# Substitutions in a helical minibinder against an Akkermansia DUF1320 protein

The binder covers a surface of helices and adjoining loops on a DUF1320 domain-containing protein from Akkermansia. Leucine, methionine and alanine side chains make part of this surface nonpolar, while serines, threonines and exposed backbone offer hydrogen bonds. The target sequence may represent a single domain of the protein.

Target sequence: MSAFPAWSTITTDEADRLLGLNTAERDALVTAGEQRSLGYQDVMMEVVNDVCMTIRGALANNLALRQSLQNSGPYDIPQSMRSLAWPLIIRQLYLRYQINLTETRQKAAESADAMLALYARGDMLPESVDGSAPADPAYMMPRYTRRPWFNPMRSTYR

Starting design, a 65-residue minibinder: MSPEERERFLQALLQFLQRLDGLLRDELKQQKSPEDRKPIQRQIRSVQRDIWGVQDAIEEVRRQS

Here is the predicted structure of the unmutated complex.
């Protein structure tokens, strides 16, 4: 029934493929890492993981997600939110390492910020950590239509 | 979460993905060399797969309602 896999980290291979950096931008990250004895992928993944923590921080404002956050790693994010991460990571790479922030990349980051704000306010909920639909808040209206009558799908969410 | 709430969240996500797709296609038009176009094309394909996945999830919610 779940539309999504469980929360997970963004892997190095995934970031390498999907951040959309060209050769000159990758070379800039190589250069940025030299003085710290870090490879290109280590520099990239520092930013990736920091953005994942920012996403998790926005979700921490929502009590419905408390258990999911407690039951996941420090860089695990919902699968449904991964597309938000890429523009945010690009903007952070611009801020730290001067990776080009084109108008399109800026607009994508602004759209991702707007979406993240919806999650932070509770106007949008991702899947729970195992990929299932999130539990309803105890006080959502109408509460009596959400009381547990027997629902086989509830009992199989784990 | 009710089916109505779940569909609402999926529709909002779909709208974001469709906007991202449009932005990436605009960026692709501005790039000429294969070296610069290829990474954007990979991003577009990934977003398109996500769009189809969300559309399928919306249809599934509707069938179960």
């Amino acid at each position: 029934m779940s539309a999504f896999p469980a929360w997970s980290t963004i892997t190095t291979d995934e970031a390498d493929r999907l951040l959309g950096l060209n050769t000159a931008e990758r070379d800039a990250l190589v250069t940025a890492g030299e003085q710290r004895s870090l490879g290109y992928q280590d520099v990239m993944m520092e930013v990736v993981n920091d953005v994942c923590m920012t996403i998790r921080g926005a979700l921490a404002n929502n009590l419905a997600l408390r258990q999911s956050l407690q039951n996941s790693g420090p860089y695990d994010i919902p699968q449904s939110m991964r597309s938000l991460a890429w523009p945010l990571i690009i903007r952070q790479l611009y801020l730290r390492y001067q990776i080009n922030l084109t108008e399109t990349r800026q607009k994508a980051a602004e759209s991702a910020d707007a979406m993240l704000a919806l999650y932070a306010r509770g106007d949008m909920l991702p899947e729970s950590v195992d990929g299932s639909a999130p539990a309803d808040p105890a006080y959502m209206m109408p509460r009596y239509t959400r009381r547990p009558w027997f629902n086989p799908m509830r009992s199989t969410y784990r | 979460m009710s089916p109505e709430e779940r569909e609402r969240f999926l529709q909002a996500l779909l709208q974001f993905l469709q906007r991202l797709d449009g932005l990436l296609r605009d960026e692709l038009k501005q790039q000429k060399s294969p070296e610069d176009r290829k990474p954007i094309q990979r991003q577009i394909r990934s977003v398109q797969r996500d769009i189809w996945g969300v559309q399928d999830a919306i249809e599934e919610v509707r069938r179960q309602s």

All structures and binding effects here come from computation and have yet to be tested by experiment.

On the binder's first helix, Phe9 lies against the target loop from Asp123 to Leu125, Phe16 and Leu23 rest on target helices, and Glu27 reaches the target's Thr102 and Thr104. On its second helix, Arg42 and Gln43 hydrogen-bond to the target backbone from Arg17 to Leu19. Each mutant is built on and compared with the current lead, meaning the best design so far.

## Lysine in place of Leu20 and glutamine in place of Glu27

Lysine in place of Leu20, together with glutamine in place of Glu27, is predicted to diminish binding greatly. In the starting design, Leu20 lightly contacts the target's Ser83, Pro87 and Ala108, and Glu27 hydrogen-bonds to its Thr102 and Thr104. The mutant cannot be placed reliably on the target, so its contacts are unknown. A charge near a largely nonpolar surface could be costly, as could a weaker hydrogen-bond acceptor beside the threonines, but the two effects cannot be separated.

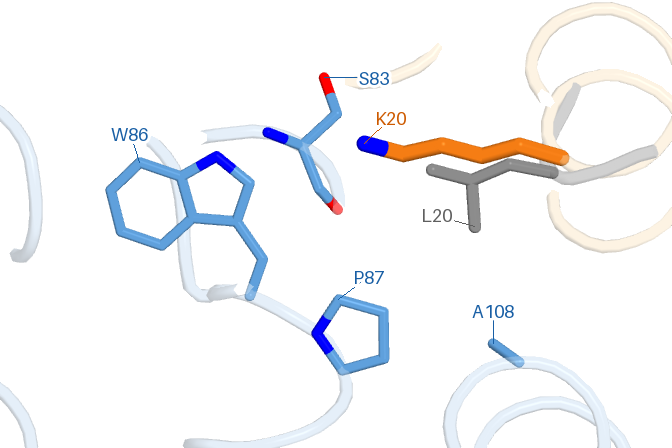
Lysine in place of Leu20, overlaid on the earlier design's pose, with the old side chain gray, the new one orange and target residues Ser83, Trp86, Pro87 and Ala108 blue. Each close-up shows one of several predicted models, with close polar atoms joined by dashes; some don't hold up in repeat predictions, and the text doesn't count them.

## Asparagine in place of Phe9 and tyrosine in place of Phe16

Predicted binding diminishes with asparagine in place of Phe9 and tyrosine in place of Phe16. Phe9 spans the target's Asp123, Met124 and Leu125, whereas Asn9 hydrogen-bonds to the Asp123 backbone and packs only against Met124. Tyr16 keeps the phenylalanine's contacts and adds a hydrogen bond to the backbone of target Ser83.

The binder also moves: its Met1 leaves target Leu125 and Pro134, while its Arg6 and Leu13 meet target Ala138 and Met115, respectively. Lost nonpolar contact along the loop may outweigh the gains, though this mutant isolates neither substitution. The starting design remains the current lead.

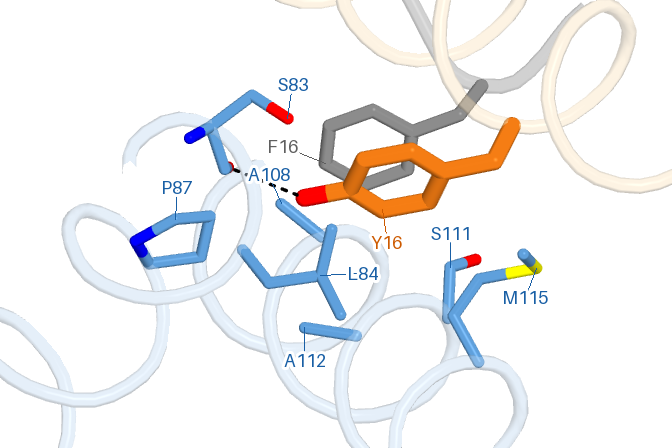
Tyrosine in place of Phe16, with target residues including Ser83, Leu84, Ser111, Ala112 and Met115.

## Alanine in place of Glu5 and lysine in place of Glu27

A mutant with alanine in place of Glu5 and lysine in place of Glu27 shows sharply diminished predicted binding. Ala5 makes no lasting contact and removes a negative charge near target Asp136, which seems unlikely to hurt. Lys27 still touches target Thr104, but it lacks the glutamate's hydrogen bonds and brings a positive charge close to target Arg105. That makes position 27 the likelier cause, although neither substitution is tested alone. Both are discarded.

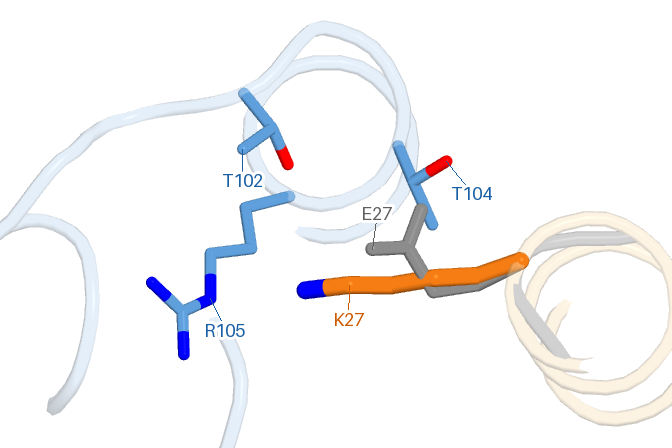
Lysine in place of Glu27, with the old binder overlaid on the new pose beside target Thr102, Thr104 and Arg105.

## Tyrosine in place of Leu23

Tyrosine in place of Leu23 is predicted to leave binding about the same. Both side chains rest against the target's Lys107 and Ala108, and although the binder adjusts its position, the hydroxyl gains no hydrogen bond. The site appears to have room for an aromatic ring, but the current lead stays as it is.

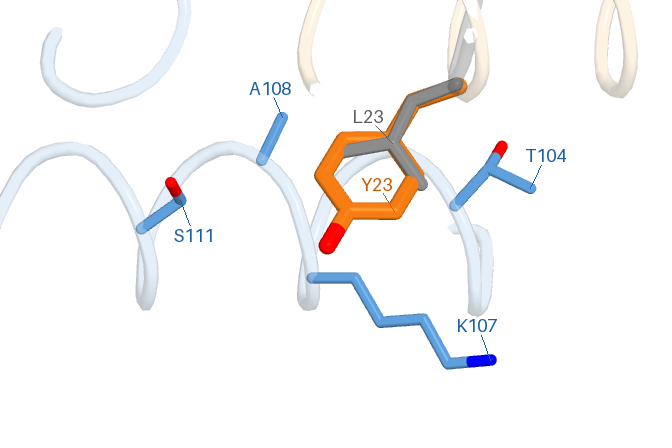
Tyrosine in place of Leu23, near target Thr104, Lys107, Ala108 and Ser111.

## Phenylalanine in place of both Leu23 and Val54

Phenylalanine in place of both Leu23 and Val54 is predicted to boost binding. Phe23 keeps the leucine's contacts with target Lys107 and Ala108. On the second helix, Phe54 reaches target Ser80, where the shorter valine has no consistent partner. The binder also resettles so that its Leu13 lies against target Met115 and Met124.

Broader nonpolar packing plausibly explains the gain, though it cannot be assigned to either phenylalanine alone. This mutant becomes the current lead, and both substitutions carry forward.

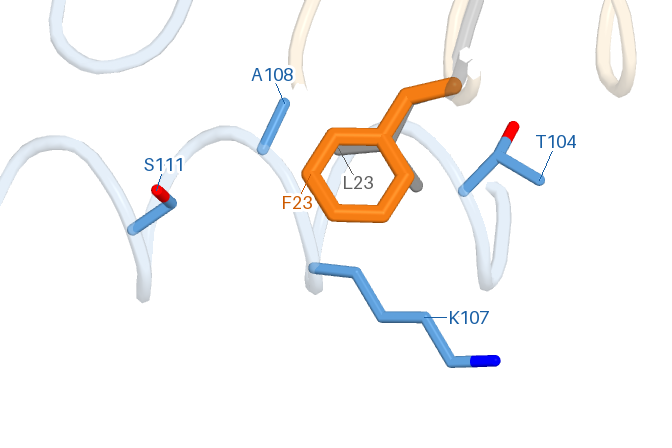
Phenylalanine in place of Leu23, with the old binder overlaid on the new pose beside target Thr104, Lys107, Ala108 and Ser111.

## Tyrosine in place of Phe16

On its own, tyrosine in place of Phe16 boosts predicted binding. The ring stays against the target's Ser83, Leu84, Ser111, Ala112 and Met115, and the residue gains a hydrogen bond to the Ser83 backbone. The hydroxyl probably adds a polar anchor without sacrificing the ring's packing. The gain comes even though the binder moves and its Phe54 leaves target Ser80.

Tyr16 joins the current lead. The result also points to Asn9 as the liability in the earlier pairing with Tyr16, although the two backgrounds differ.

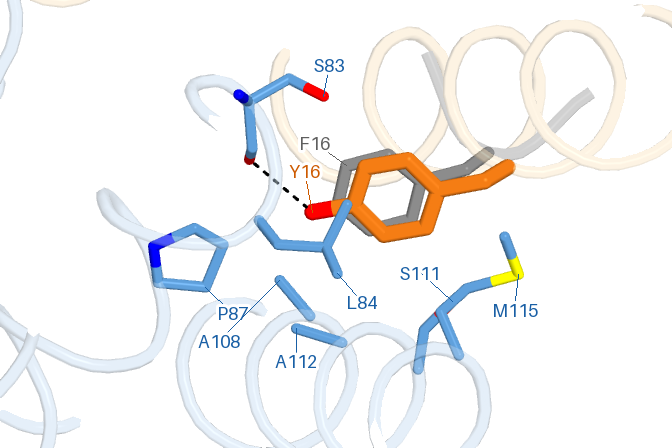
Tyrosine in place of Phe16, among target residues including Ser83, Leu84, Pro87, Ser111 and Met115.

## Tryptophan in place of Phe23 and glycine in place of Ala57

Combining tryptophan in place of Phe23 with glycine in place of Ala57 is predicted to diminish binding severely. Trp23 retains target Lys107 and Ala108, extends to Ser111 and makes a backbone hydrogen bond with Thr104. Position 57 trades a marginal contact with target Asp136 for equally faint ones with Ala138 and Tyr139. Elsewhere, binder Glu27 loses its hydrogen bond to target Thr102, and binder Pro39 parts from target Leu21.

The bulky indole may displace neighboring interactions, and glycine may destabilize the second helix. Either could be responsible, and neither is kept.

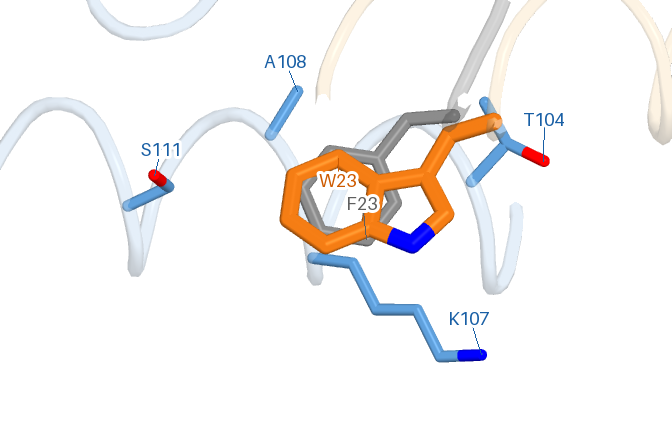
Tryptophan in place of Phe23, with target Thr104, Lys107, Ala108 and Ser111.

## Glutamine in place of Glu60

With glutamine in place of Glu60, predicted binding is essentially unchanged. Neither residue holds a persistent contact with the target from this part of the second helix, which may be why removing the charge matters little. The current lead keeps Glu60.

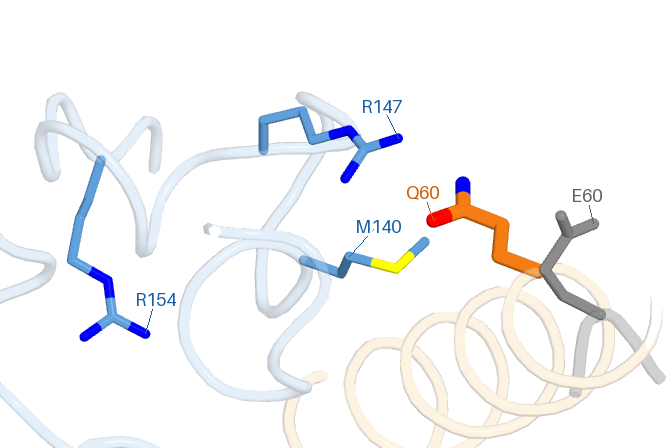
Glutamine in place of Glu60, shown with target Met140, Arg147 and Arg154.

## Tyrosine in place of Arg8

Tyrosine in place of Arg8 has no appreciable effect on predicted binding and is not adopted. Both side chains only graze target Asp123. Although it adjoins the binder's well-packed Phe9, this position seems too peripheral for a ring to find useful surface.

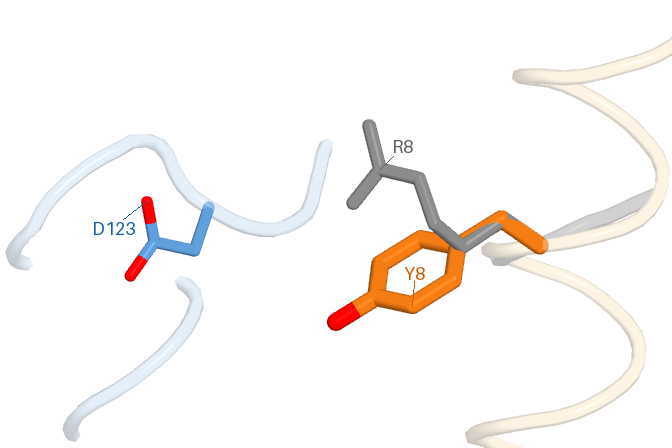
Tyrosine in place of Arg8, beside target Asp123.

## Tyrosine in place of Arg6

Tyrosine in place of Arg6 is predicted to diminish binding. The arginine skims target Ala133 and Pro134, whereas the tyrosine settles against Met140. As the binder repositions, its Glu27 forms a salt bridge with target Arg105, its Asp26 meets target Thr104, and its Asp36 hydrogen-bonds to the backbone of target Thr23. Binder Pro39 loses target Leu21. These changes are mostly gains and do not readily explain the decline. Arg6 is retained.

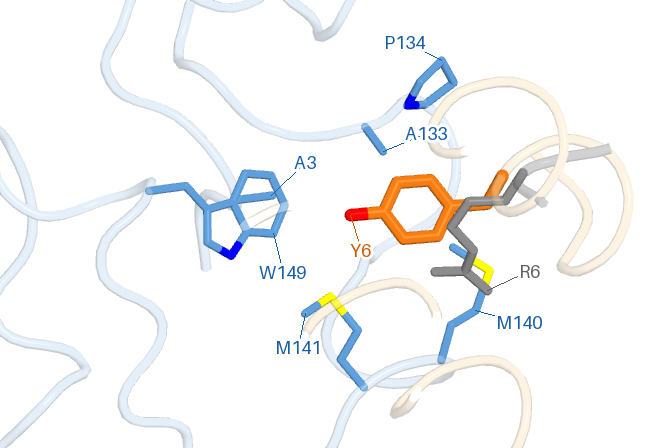
Tyrosine in place of Arg6, with target residues including Ala133, Pro134 and Met140.

## Leucine in place of Phe9 and lysine in place of Gln43

Binding is predicted to diminish greatly with leucine in place of Phe9 and lysine in place of Gln43. Leu9 keeps target Asp123 and Met124 but no longer reaches Leu125. Lys43 preserves the glutamine's hydrogen bonds to the backbone of target Leu18 and Leu19, while its packing moves from Leu18 and Gly20 to Leu18, Leu19 and Trp86. Binder Ala12 also loses target Met124, and binder Glu27 gives up target Thr102 while pairing with Arg105.

Reduced coverage of the loop would echo the Asn9 mutant, but a charge among nonpolar side chains could also be costly. Neither substitution carries forward.

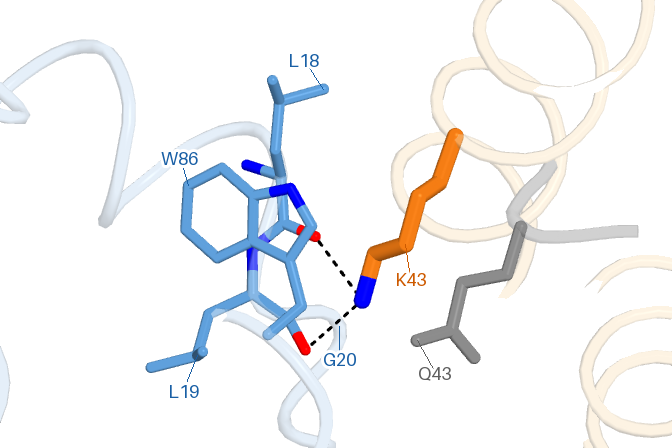
Lysine in place of Gln43, with target Leu18, Leu19, Gly20 and Trp86.

## Tyrosine in place of Leu10

Predicted binding holds roughly level with tyrosine in place of Leu10. Although Leu10 touches target Phe4 in the starting design, it has no stable partner in the current lead, and tyrosine finds none either. The larger side chain appears to be merely tolerated, and leucine stays.

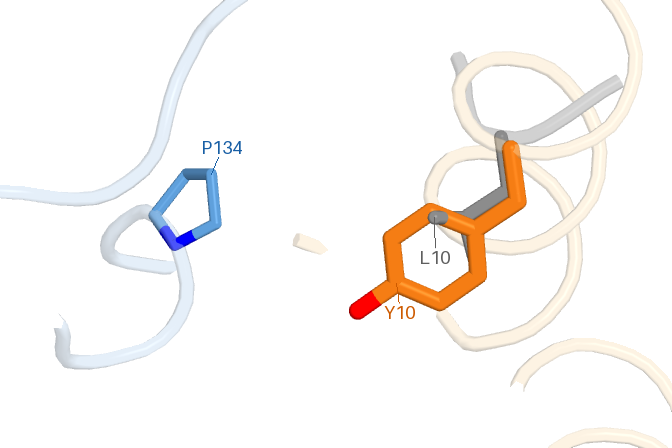
Tyrosine in place of Leu10, shown with target Pro134.

## Asparagine in place of both Glu27 and Gln64

Asparagine in place of both Glu27 and Gln64 is predicted to diminish binding by a wide margin. Position 64 has no regular contact before or after. Glu27 hydrogen-bonds to target Thr102 and Thr104, but the mutant sits on the target in a different arrangement, with Asn27 bonded to the backbone of target Leu18 and Leu19.

The shorter, neutral side chain probably cannot hold the threonine site. This fits the large predicted losses in the other mutants that replace Glu27, although each includes a second substitution. The current lead is unchanged.

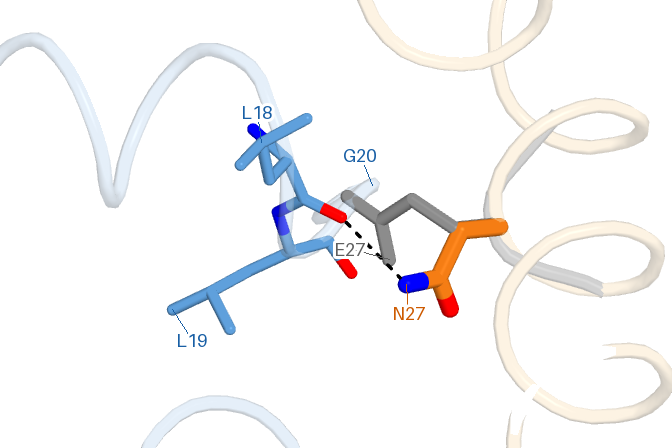
Asparagine in place of Glu27, with the old binder overlaid on the new pose and target Leu18, Leu19 and Gly20 drawn.

## Lysine in place of Arg49

Lysine in place of Arg49 makes little difference to predicted binding. Arg49 lies near the similarly charged target Arg17, while Lys49 has no sustained target contact. Any relief of repulsion may be small, or offset as binder Pro39 slips away from target Leu21. The substitution is not kept.

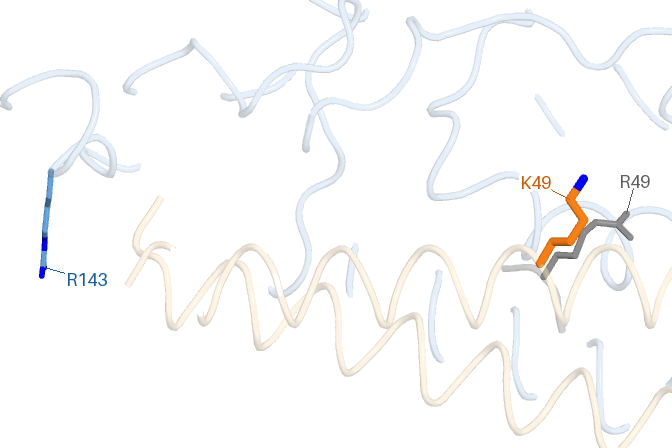
Lysine in place of Arg49, shown with target Arg143.

## Aspartate in place of Glu60

Aspartate in place of Glu60 is predicted to be about neutral for binding. Glutamate has no dependable contact, and aspartate only brushes target Tyr144 and Arg146. As with glutamine, the result suggests that this position contributes little, and Glu60 remains.

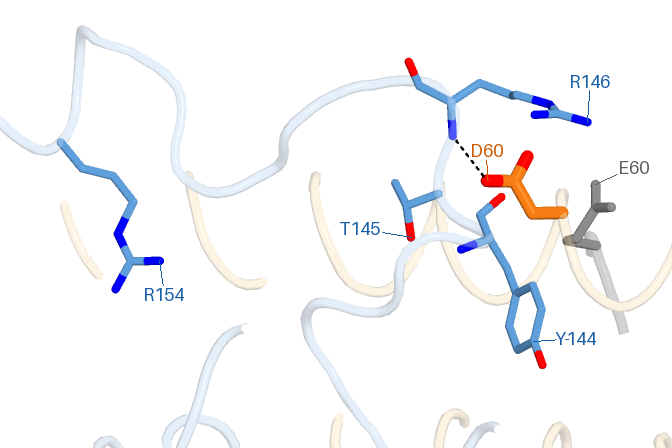
Aspartate in place of Glu60, with target Tyr144, Thr145, Arg146 and Arg154.

## Methionine in place of Tyr16

Methionine in place of Tyr16 is predicted to diminish binding drastically. Tyr16 fits between the target's Ser83 and Leu84 and its Ser111, Ala112 and Met115, while hydrogen-bonding to the Ser83 backbone. No trustworthy placement emerges for the mutant, so its contacts cannot be compared. A flexible methionine presumably replaces neither the flat ring nor its hydroxyl. Because the substitution is made alone, the loss traces to this position, and Tyr16 stays.

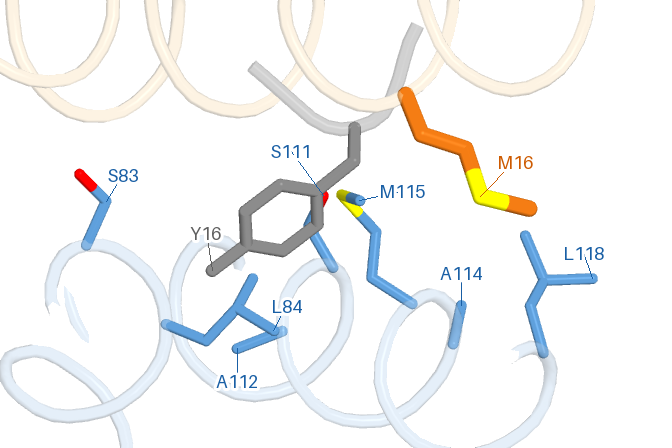
Methionine in place of Tyr16, with target residues including Ser83, Leu84, Ser111, Ala112 and Met115.

## The final design

The best design overall has tyrosine in place of Phe16 and phenylalanine in place of both Leu23 and Val54. It is predicted to bind better than the starting design, and its interface is modelled with confidence.

Final sequence: MSPEERERFLQALLQYLQRLDGFLRDELKQQKSPEDRKPIQRQIRSVQRDIWGFQDAIEEVRRQS

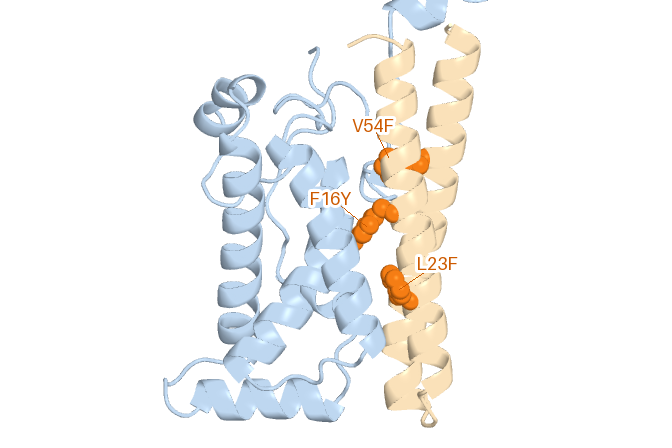
The whole final complex, with the target pale blue, the binder pale orange and the side chains that differ from the start as orange spheres.

## What this target wants from a binder

The predictions favor an aromatic face on the binder's first helix. The clearest case is position 16, where tyrosine outperforms phenylalanine and far outperforms methionine, apparently by combining ring packing with a hydrogen bond to the backbone of target Ser83. Paired substitutions also support phenylalanine at position 9, against the target loop from Asp123 to Leu125, and glutamate at position 27, beside target Thr102 and Thr104.

Phenylalanines at binder positions 23 and 54 are favored as a pair. In the final design, the first rests on target Lys107 and Ala108 and the second on target Tyr139. Binder Ala12 and Leu13 add nonpolar contact around target Met124, while binder Gln43 offers a neutral amide to the backbone of target Leu18 and Leu19.

The predictions disfavor methionine at binder position 16 and tyrosine at position 6. On the less direct evidence of double mutants, they also argue against replacing Glu27, shrinking Phe9, placing lysine at position 20 or 43, and combining tryptophan at 23 with glycine at 57. The substitutions tried at peripheral positions 8, 10, 49 and 60 leave predicted binding about where it is.